# Fitting a minibinder to a TipAS antibiotic-recognition domain

This site mixes aromatic and aliphatic side chains, which are best shielded from water, with histidines and charged groups, which need polar partners when buried. A binder has to satisfy both kinds at once. The target is a TipAS antibiotic-recognition domain-containing protein from Coriobacteriia, and the binder is a 69-residue helical miniprotein.

Target sequence: MKPQDAFEQLKREGLEGFEREYGQEARERYGDAAIEQANQRMMALTKDEWDAKELLEESIKVQLRLAMATGDPASAESNELARMHERWIAIHWGPVMRRRHI

Starting binder: MKTKKELAKELLKKMAKPIPDAEDIIDEAFEKLEDPSELSEEAIAEVRKAFVILNGPNGSPEIADELFK

Modelled complex:
């Protein structure tokens, strides 16, 4: 198996796992079109983009622990967590994942 | 100082603010808790599921687990 084929298979296996475990509820909540768009965005990630996504994910775990340790959801640590997670959402859901009412 | 459970709920809502209907999903997960001061394995599983649904395909349930370490 060529390296590019292995990367594409890794992404496909991840998507298949998500669909198997959470897909029905996610589609009921957000609609089939939104989930299919998110899947397409995931499959379109290059290896470099994927690695950056994984690094951001690990950074979010660290930041969440720091925010929890403050005991304060209004702390600077908690505000940074929200900014980091907003970047994470933008990878998977695209720019249209905002609350419908403002 | 808020309890650990209250802090976790507040942080999840803060993280999910850009996502449509996120507050409802988080509230639903936390309503299944029998004791607001305890985080049972069942409660953790519900919060994990809610977090993955909120983040979409390939969401990382391990991020939710950090709330309870």
């Amino acid at each position: 198996m060529k390296p590019q084929d292995a990367f594409e298979q890794l992404k496909r296996e991840g998507l298949e796992g998500f669909e198997r475990e959470y897909g029905q509820e996610a589609r009921e909540r957000y609609g089939d079109a939104a989930i299919e768009q998110a899947n397409q965005r995931m499959m379109a990630l290059t290896k470099d983009e994927w690695d950056a996504k994984e690094l951001l994910e690990e950074s979010i775990k660290v930041q969440l622990r720091l925010a929890m340790a403050t005991g304060d959801p209004a702390s600077a640590e908690s505000n940074e967590l929200a900014r980091m997670h907003e970047r994470w959402i933008a990878i998977h859901w695209g720019p249209v994942m905002r609350r419908r009412h403002i | 100082m808020k309890t650990k459970k209250e802090l976790a709920k507040e942080l999840l809502k803060k993280m999910a603010k850009p996502i449509p209907d996120a507050e409802d999903i988080i509230d639903e997960a936390f309503e299944k808790l029998e004791d607001p001061s305890e985080l049972s394995e069942e409660a953790i599983a519900e919060v994990r599921k809610a977090f993955v649904i909120l983040n979409g395909p390939n969401g990382s349930p391990e991020i939710a687990d950090e709330l309870f370490k």

All structures and outcomes here are computed predictions, with no lab measurement behind them. Each round mutates the parent sequence, meaning the best design so far. Residues belong to the binder unless marked as the target's.

## Round 1: L11→I, D21→Y

The predicted call for this pair is no real change in binding, so the parent sequence stays. In helix 1, I11 covers target A67, M68 and P73 just as leucine does. Loop residue 21 trades its salt bridge to target R100 for a graze of target I102, suggesting that the bridge is dispensable.

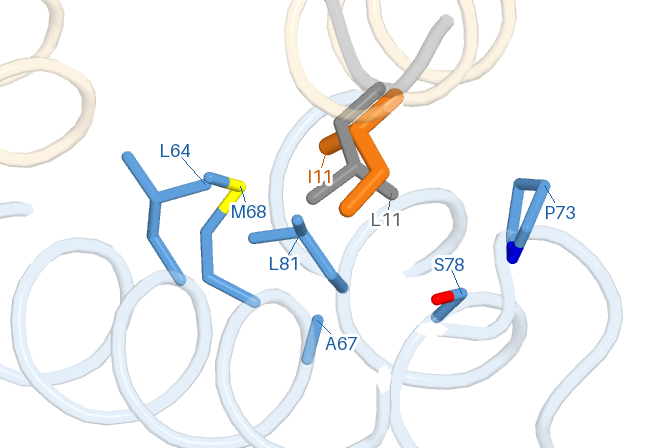
L11→I beside target A67, M68 and P73, with the old side chain gray, the new one orange and target residues blue. Dashes in these pictures mark polar contacts in a single prediction; some don't hold up in repeat predictions, and the text doesn't count them.

## Round 2: F51→Y, V52→S, G56→P

With these mutations, the modelled binder appears to bind more tightly, and all three are carried forward. In helix 3, Y51 adds a hydrogen bond to its contact with target H85, while S52 stays against target Y22. In the following loop, P56 nestles among target F18, I35 and W93, a patch that glycine only skims. Proline may also stiffen the loop, but the credit cannot be divided.

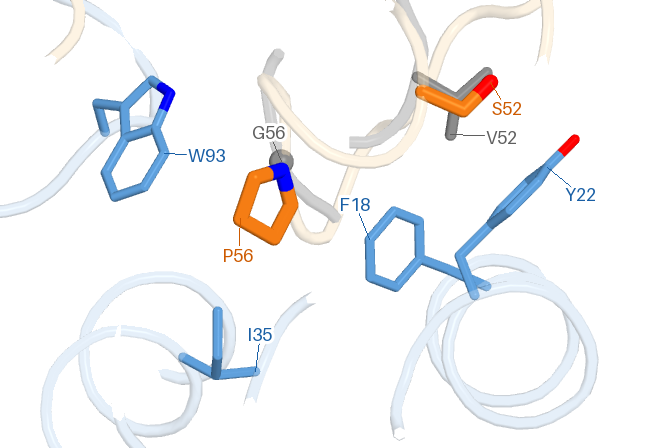
G56→P and V52→S with target F18, Y22, I35 and W93.

## Round 3: R48→W, E66→Y

This variant's predicted affinity is far lower than that of the parent sequence, and it is dropped. R48 in helix 3 has no lasting target contact, whereas E66 in helix 4 forms a salt bridge with target R65. Tyrosine cannot supply that charge, but the variant's placement is too uncertain to establish a cause.

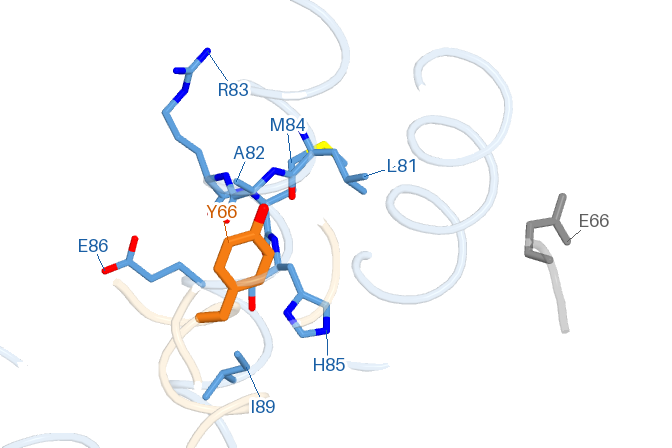
E66→Y, with the variant overlaid on the earlier design's pose, shown with target L81, H85 and I89.

## Round 4: Y51→T, S52→Y

Computed affinity decreases sharply, and neither mutation is kept. T51 loses hold of target H85, while Y52 reaches target F18 as well as Y22. The binder shifts, and I19, P20 and I25 lose contacts, so moving the ring along by one position may unseat the wider interface.

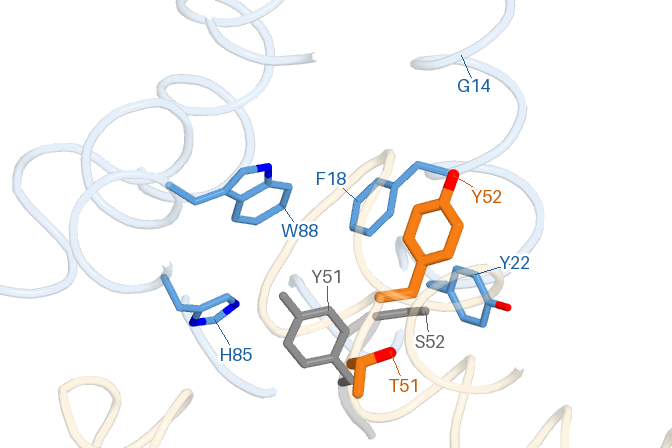
S52→Y and Y51→T with target F18, Y22, H85 and W88.

## Round 5: N58→F, S60→A

With this pair, the binder is predicted to grip far better, and it becomes the parent sequence. Loop residue N58 meets target M42, W88 and H92; F58 also reaches target W50, K53 and I91, plausibly filling a largely hydrophobic pocket. A60 gives up a hydrogen bond to target E57 but stays against target W88. Nearby, N55 gains a hydrogen bond to target H92. Either mutation may contribute.

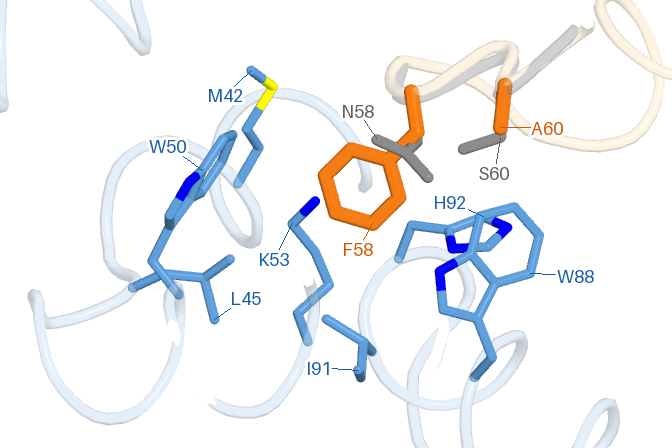
N58→F and S60→A with target M42, W50, W88 and H92.

## Round 6: K4→R, L7→V, K49→R

The computed verdict is roughly neutral for binding, leaving the parent sequence unchanged. In helix 1, R4 loosens from target M68 and V7 loses target P73. R49 in helix 3 retains the salt bridge to target E25 and adds a hydrogen bond to the target's E21 backbone. Gains and losses may cancel.

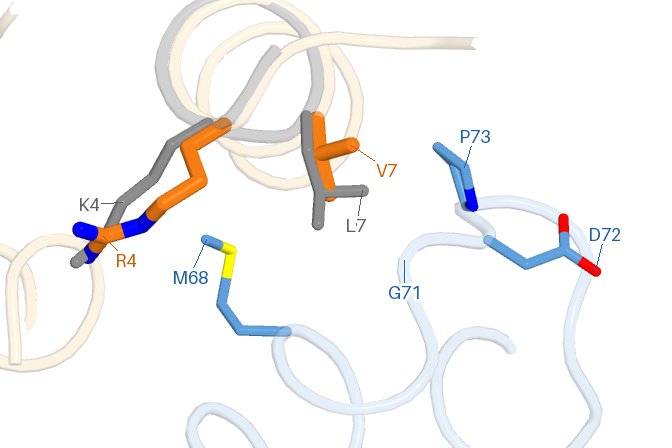
L7→V and K4→R near target M68, G71 and P73.

## Round 7: L7→F, P61→A, L67→I

The predicted call is greatly reduced binding, so the set is discarded. F7 additionally touches target D72, but K4 and L11 lose target M68, as though the ring displaces helix 1. In helix 4, I67 keeps target L64, while A61 loses proline's faint contact with target Y22 and its backbone restraint.

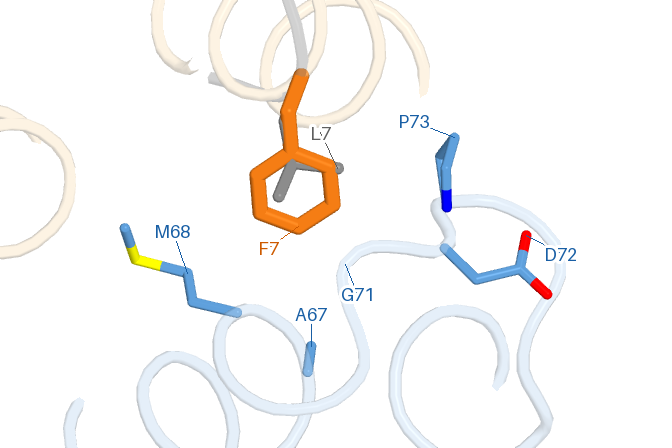
L7→F near target M68, D72 and P73.

## Round 8: L7→V, I19→V

With both valines, the modelled binder appears to bind much less tightly, and the parent sequence stands. V7 again loses target P73, while loop residue V19 still meets target I89 and W93. Round 6 tolerates L7→V in different company, which casts suspicion on I19→V, though the contacts offer no clear explanation.

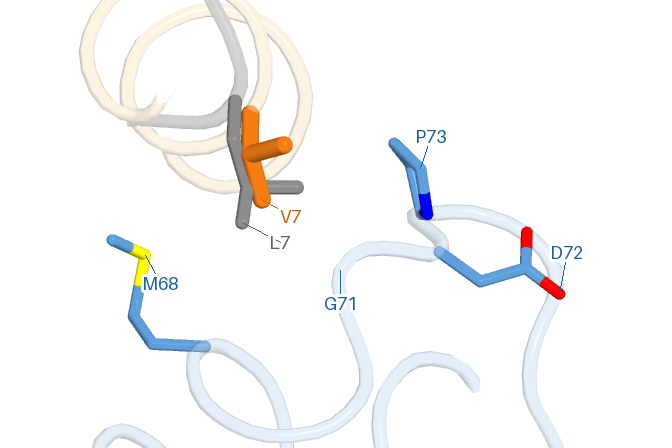
L7→V beside target M68, G71 and P73.

## Round 9: Y51→E, N55→S, I63→W

Expected affinity is far below that of the parent sequence, which is retained. E51 still hydrogen-bonds to target H85 but lacks the ring that lies against target H85 and W88. S55 loses the hydrogen bond to target H92. W63 in helix 4 extends to target H85 while F58 loses target W88, possibly through crowding.

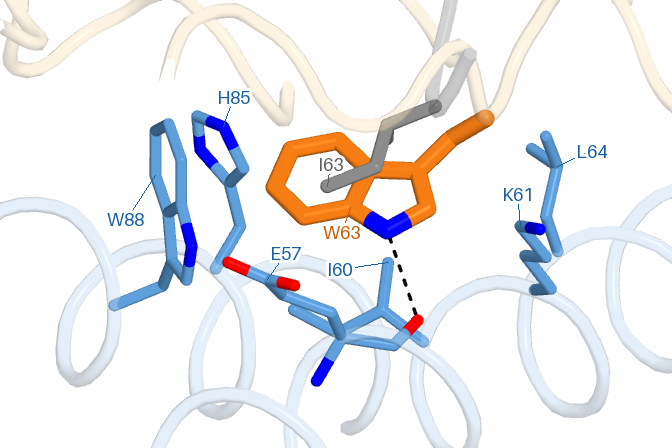
I63→W among target E57, I60, H85 and W88.

## Round 10: S52→Q, P61→N

Predicted affinity falls steeply, and the pair is set aside. Q52 touches target Y22 as serine does, and N61 loses only a glancing contact with it. These contacts explain little; proline's shaping of helix 4 may matter, as it may in round 7.

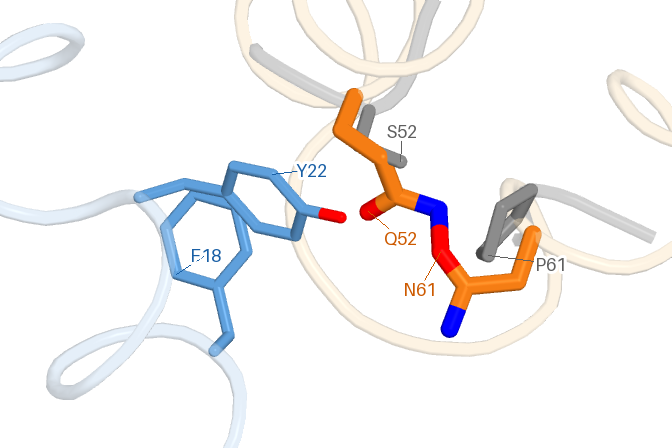
S52→Q and P61→N with target F18 and Y22.

## Round 11: P18→K, L54→A

This binder is expected to grip much worse and is not kept. Loop residue K18 retains target E86 but loses target I89. In helix 3, the backbone hydrogen bond of residue 54 switches from target W93 to target Y30, and N55 loses its bond to target H92. The original residues may help position the loops.

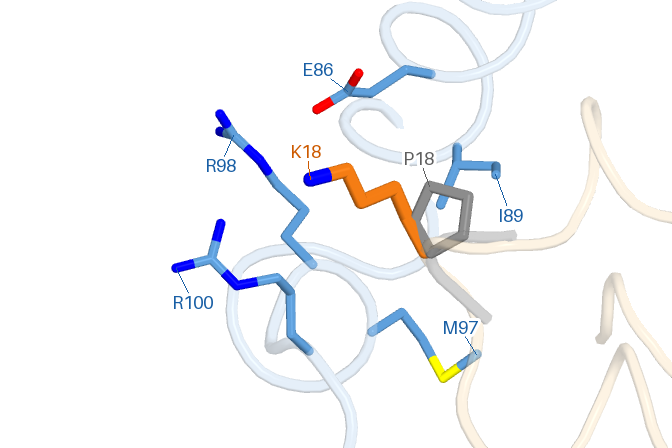
P18→K near target E86, I89 and R98.

## Round 12: E10→Y, I19→W, D21→M

The modelled verdict is strongly destabilizing for binding, so nothing carries forward. Y10 in helix 1 stays against target P73. W19 exchanges target I89 for target Y30 and M97, and M21 settles onto target R29 and Y30. P20 and I25 lose their hold on target Y30, so the new contacts seem to displace existing ones.

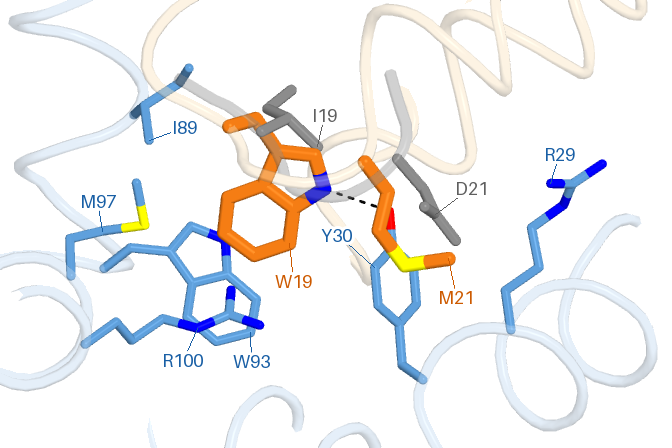
I19→W and D21→M with target R29, Y30, W93 and M97.

## Round 13: E10→Q, Y51→L

The prediction is much weaker binding, and the parent sequence stays. Q10 preserves contact with target P73, but L51 engages neither target H85 nor W88. Hydrophobicity alone seems a poor substitute for tyrosine's ring and hydroxyl.

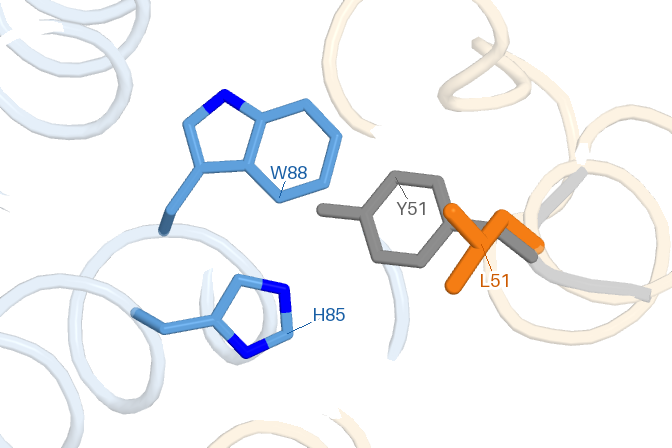
Y51→L beside target H85 and W88.

## Round 14: Y51→F, F58→Y

With this swap, the binder appears in prediction to bind far less tightly, and it is dropped. F51 loses the hydrogen bond to target H85 and contact with target W88. Y58 keeps phenylalanine's neighbors but brings a hydroxyl with no evident partner. Either change could be costly.

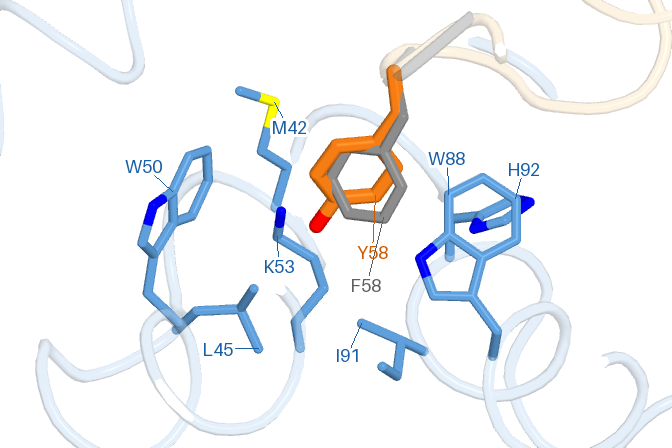
F58→Y among target M42, W50, W88 and H92.

## Round 15: F58→M, E66→K

Computed affinity is much lower than that of the parent sequence, which remains in place. M58 keeps target M42 and W50 and gains target G14, but leaves target K53, W88, I91 and H92. K66 replaces the salt bridge to target R65 with a like charge. Poorer filling and repulsion are both plausible causes.

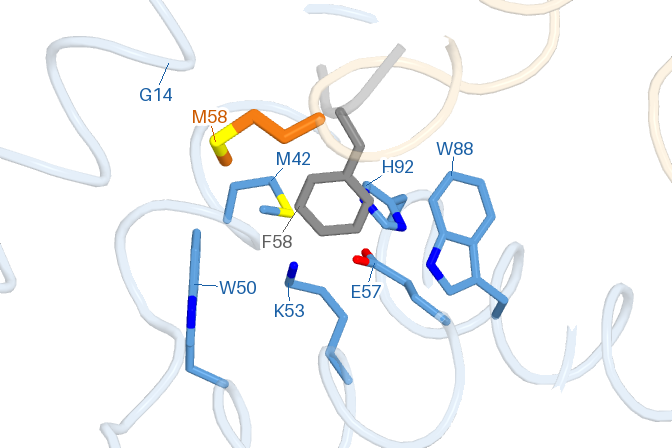
F58→M with target G14, M42, W50 and W88.

## Round 16: N55→Y, F58→Y

Modelled affinity decreases greatly, and neither tyrosine is adopted. Y55 leaves target H92 for target H85 and I89. Y58 hydrogen-bonds to the target's M42 backbone but loses target W50 and I91. The added bulk probably reseats the loop at a cost the new bond cannot repay.

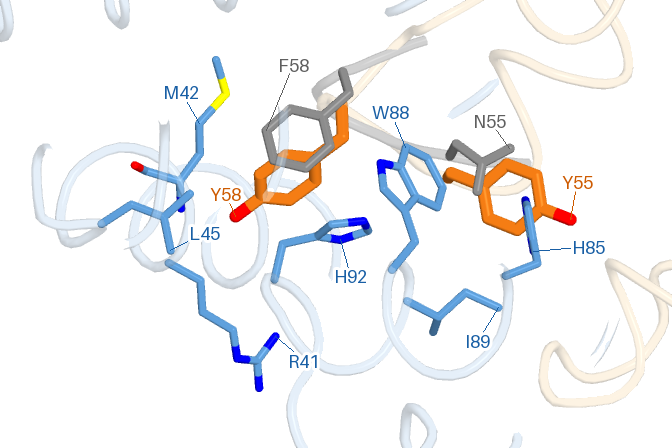
F58→Y and N55→Y with target M42, H85, W88 and H92.

## Round 17: N55→G, P56→Y, K69→R

With these mutations, the predicted grip is far worse, and the parent sequence stands. G55 gives up target W88 and H92. Y56 spreads toward target Y22 and hydrogen-bonds to target E19, but loses target W93. Terminal R69 brings positive charge close to target R65, which lysine only brushes. A floppier loop and repulsion may outweigh the added contacts.

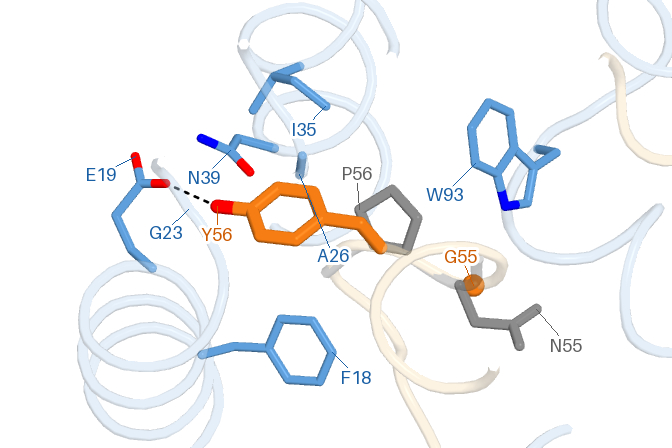
P56→Y and N55→G with target F18, E19, I35 and W93.

## The design with F51→Y, V52→S, G56→P, N58→F and S60→A

The best design comes from round 5 and includes the mutations of round 2. It is predicted to bind far better than the start, with a confidently modelled interface.

Final binder: MKTKKELAKELLKKMAKPIPDAEDIIDEAFEKLEDPSELSEEAIAEVRKAYSILNPPFGAPEIADELFK

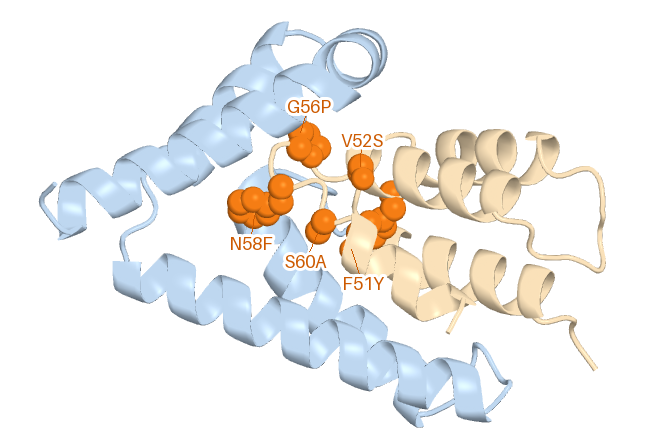
The final complex, with the target pale blue, the binder pale orange and side chains that differ from the start as orange spheres.

## What this target wants

The predictions favor an interface centered on helix 3 and the following loop: tyrosine at 51 for target H85 and W88, asparagine at 55 for target H92, proline at 56 against target F18, I35 and W93, and phenylalanine at 58 between target M42, W50 and W88. Small residues at 52 and 60 accompany them.

Around this center, the favored design lays aliphatic residues 7 and 11 over target M68 and P73, sets I19 against target I89 and W93, and rests I63 on target I60 and W88. It keeps prolines at 18 and 61, a positive charge at 49 for target E25, and a negative one at 66 for target R65.

Variants fare poorly when they replace Y51, N55 or F58, put large rings at 7, 19, 52 or 63, or bring positive charge near target R65. Because every mutation comes with others, these preferences remain inferences.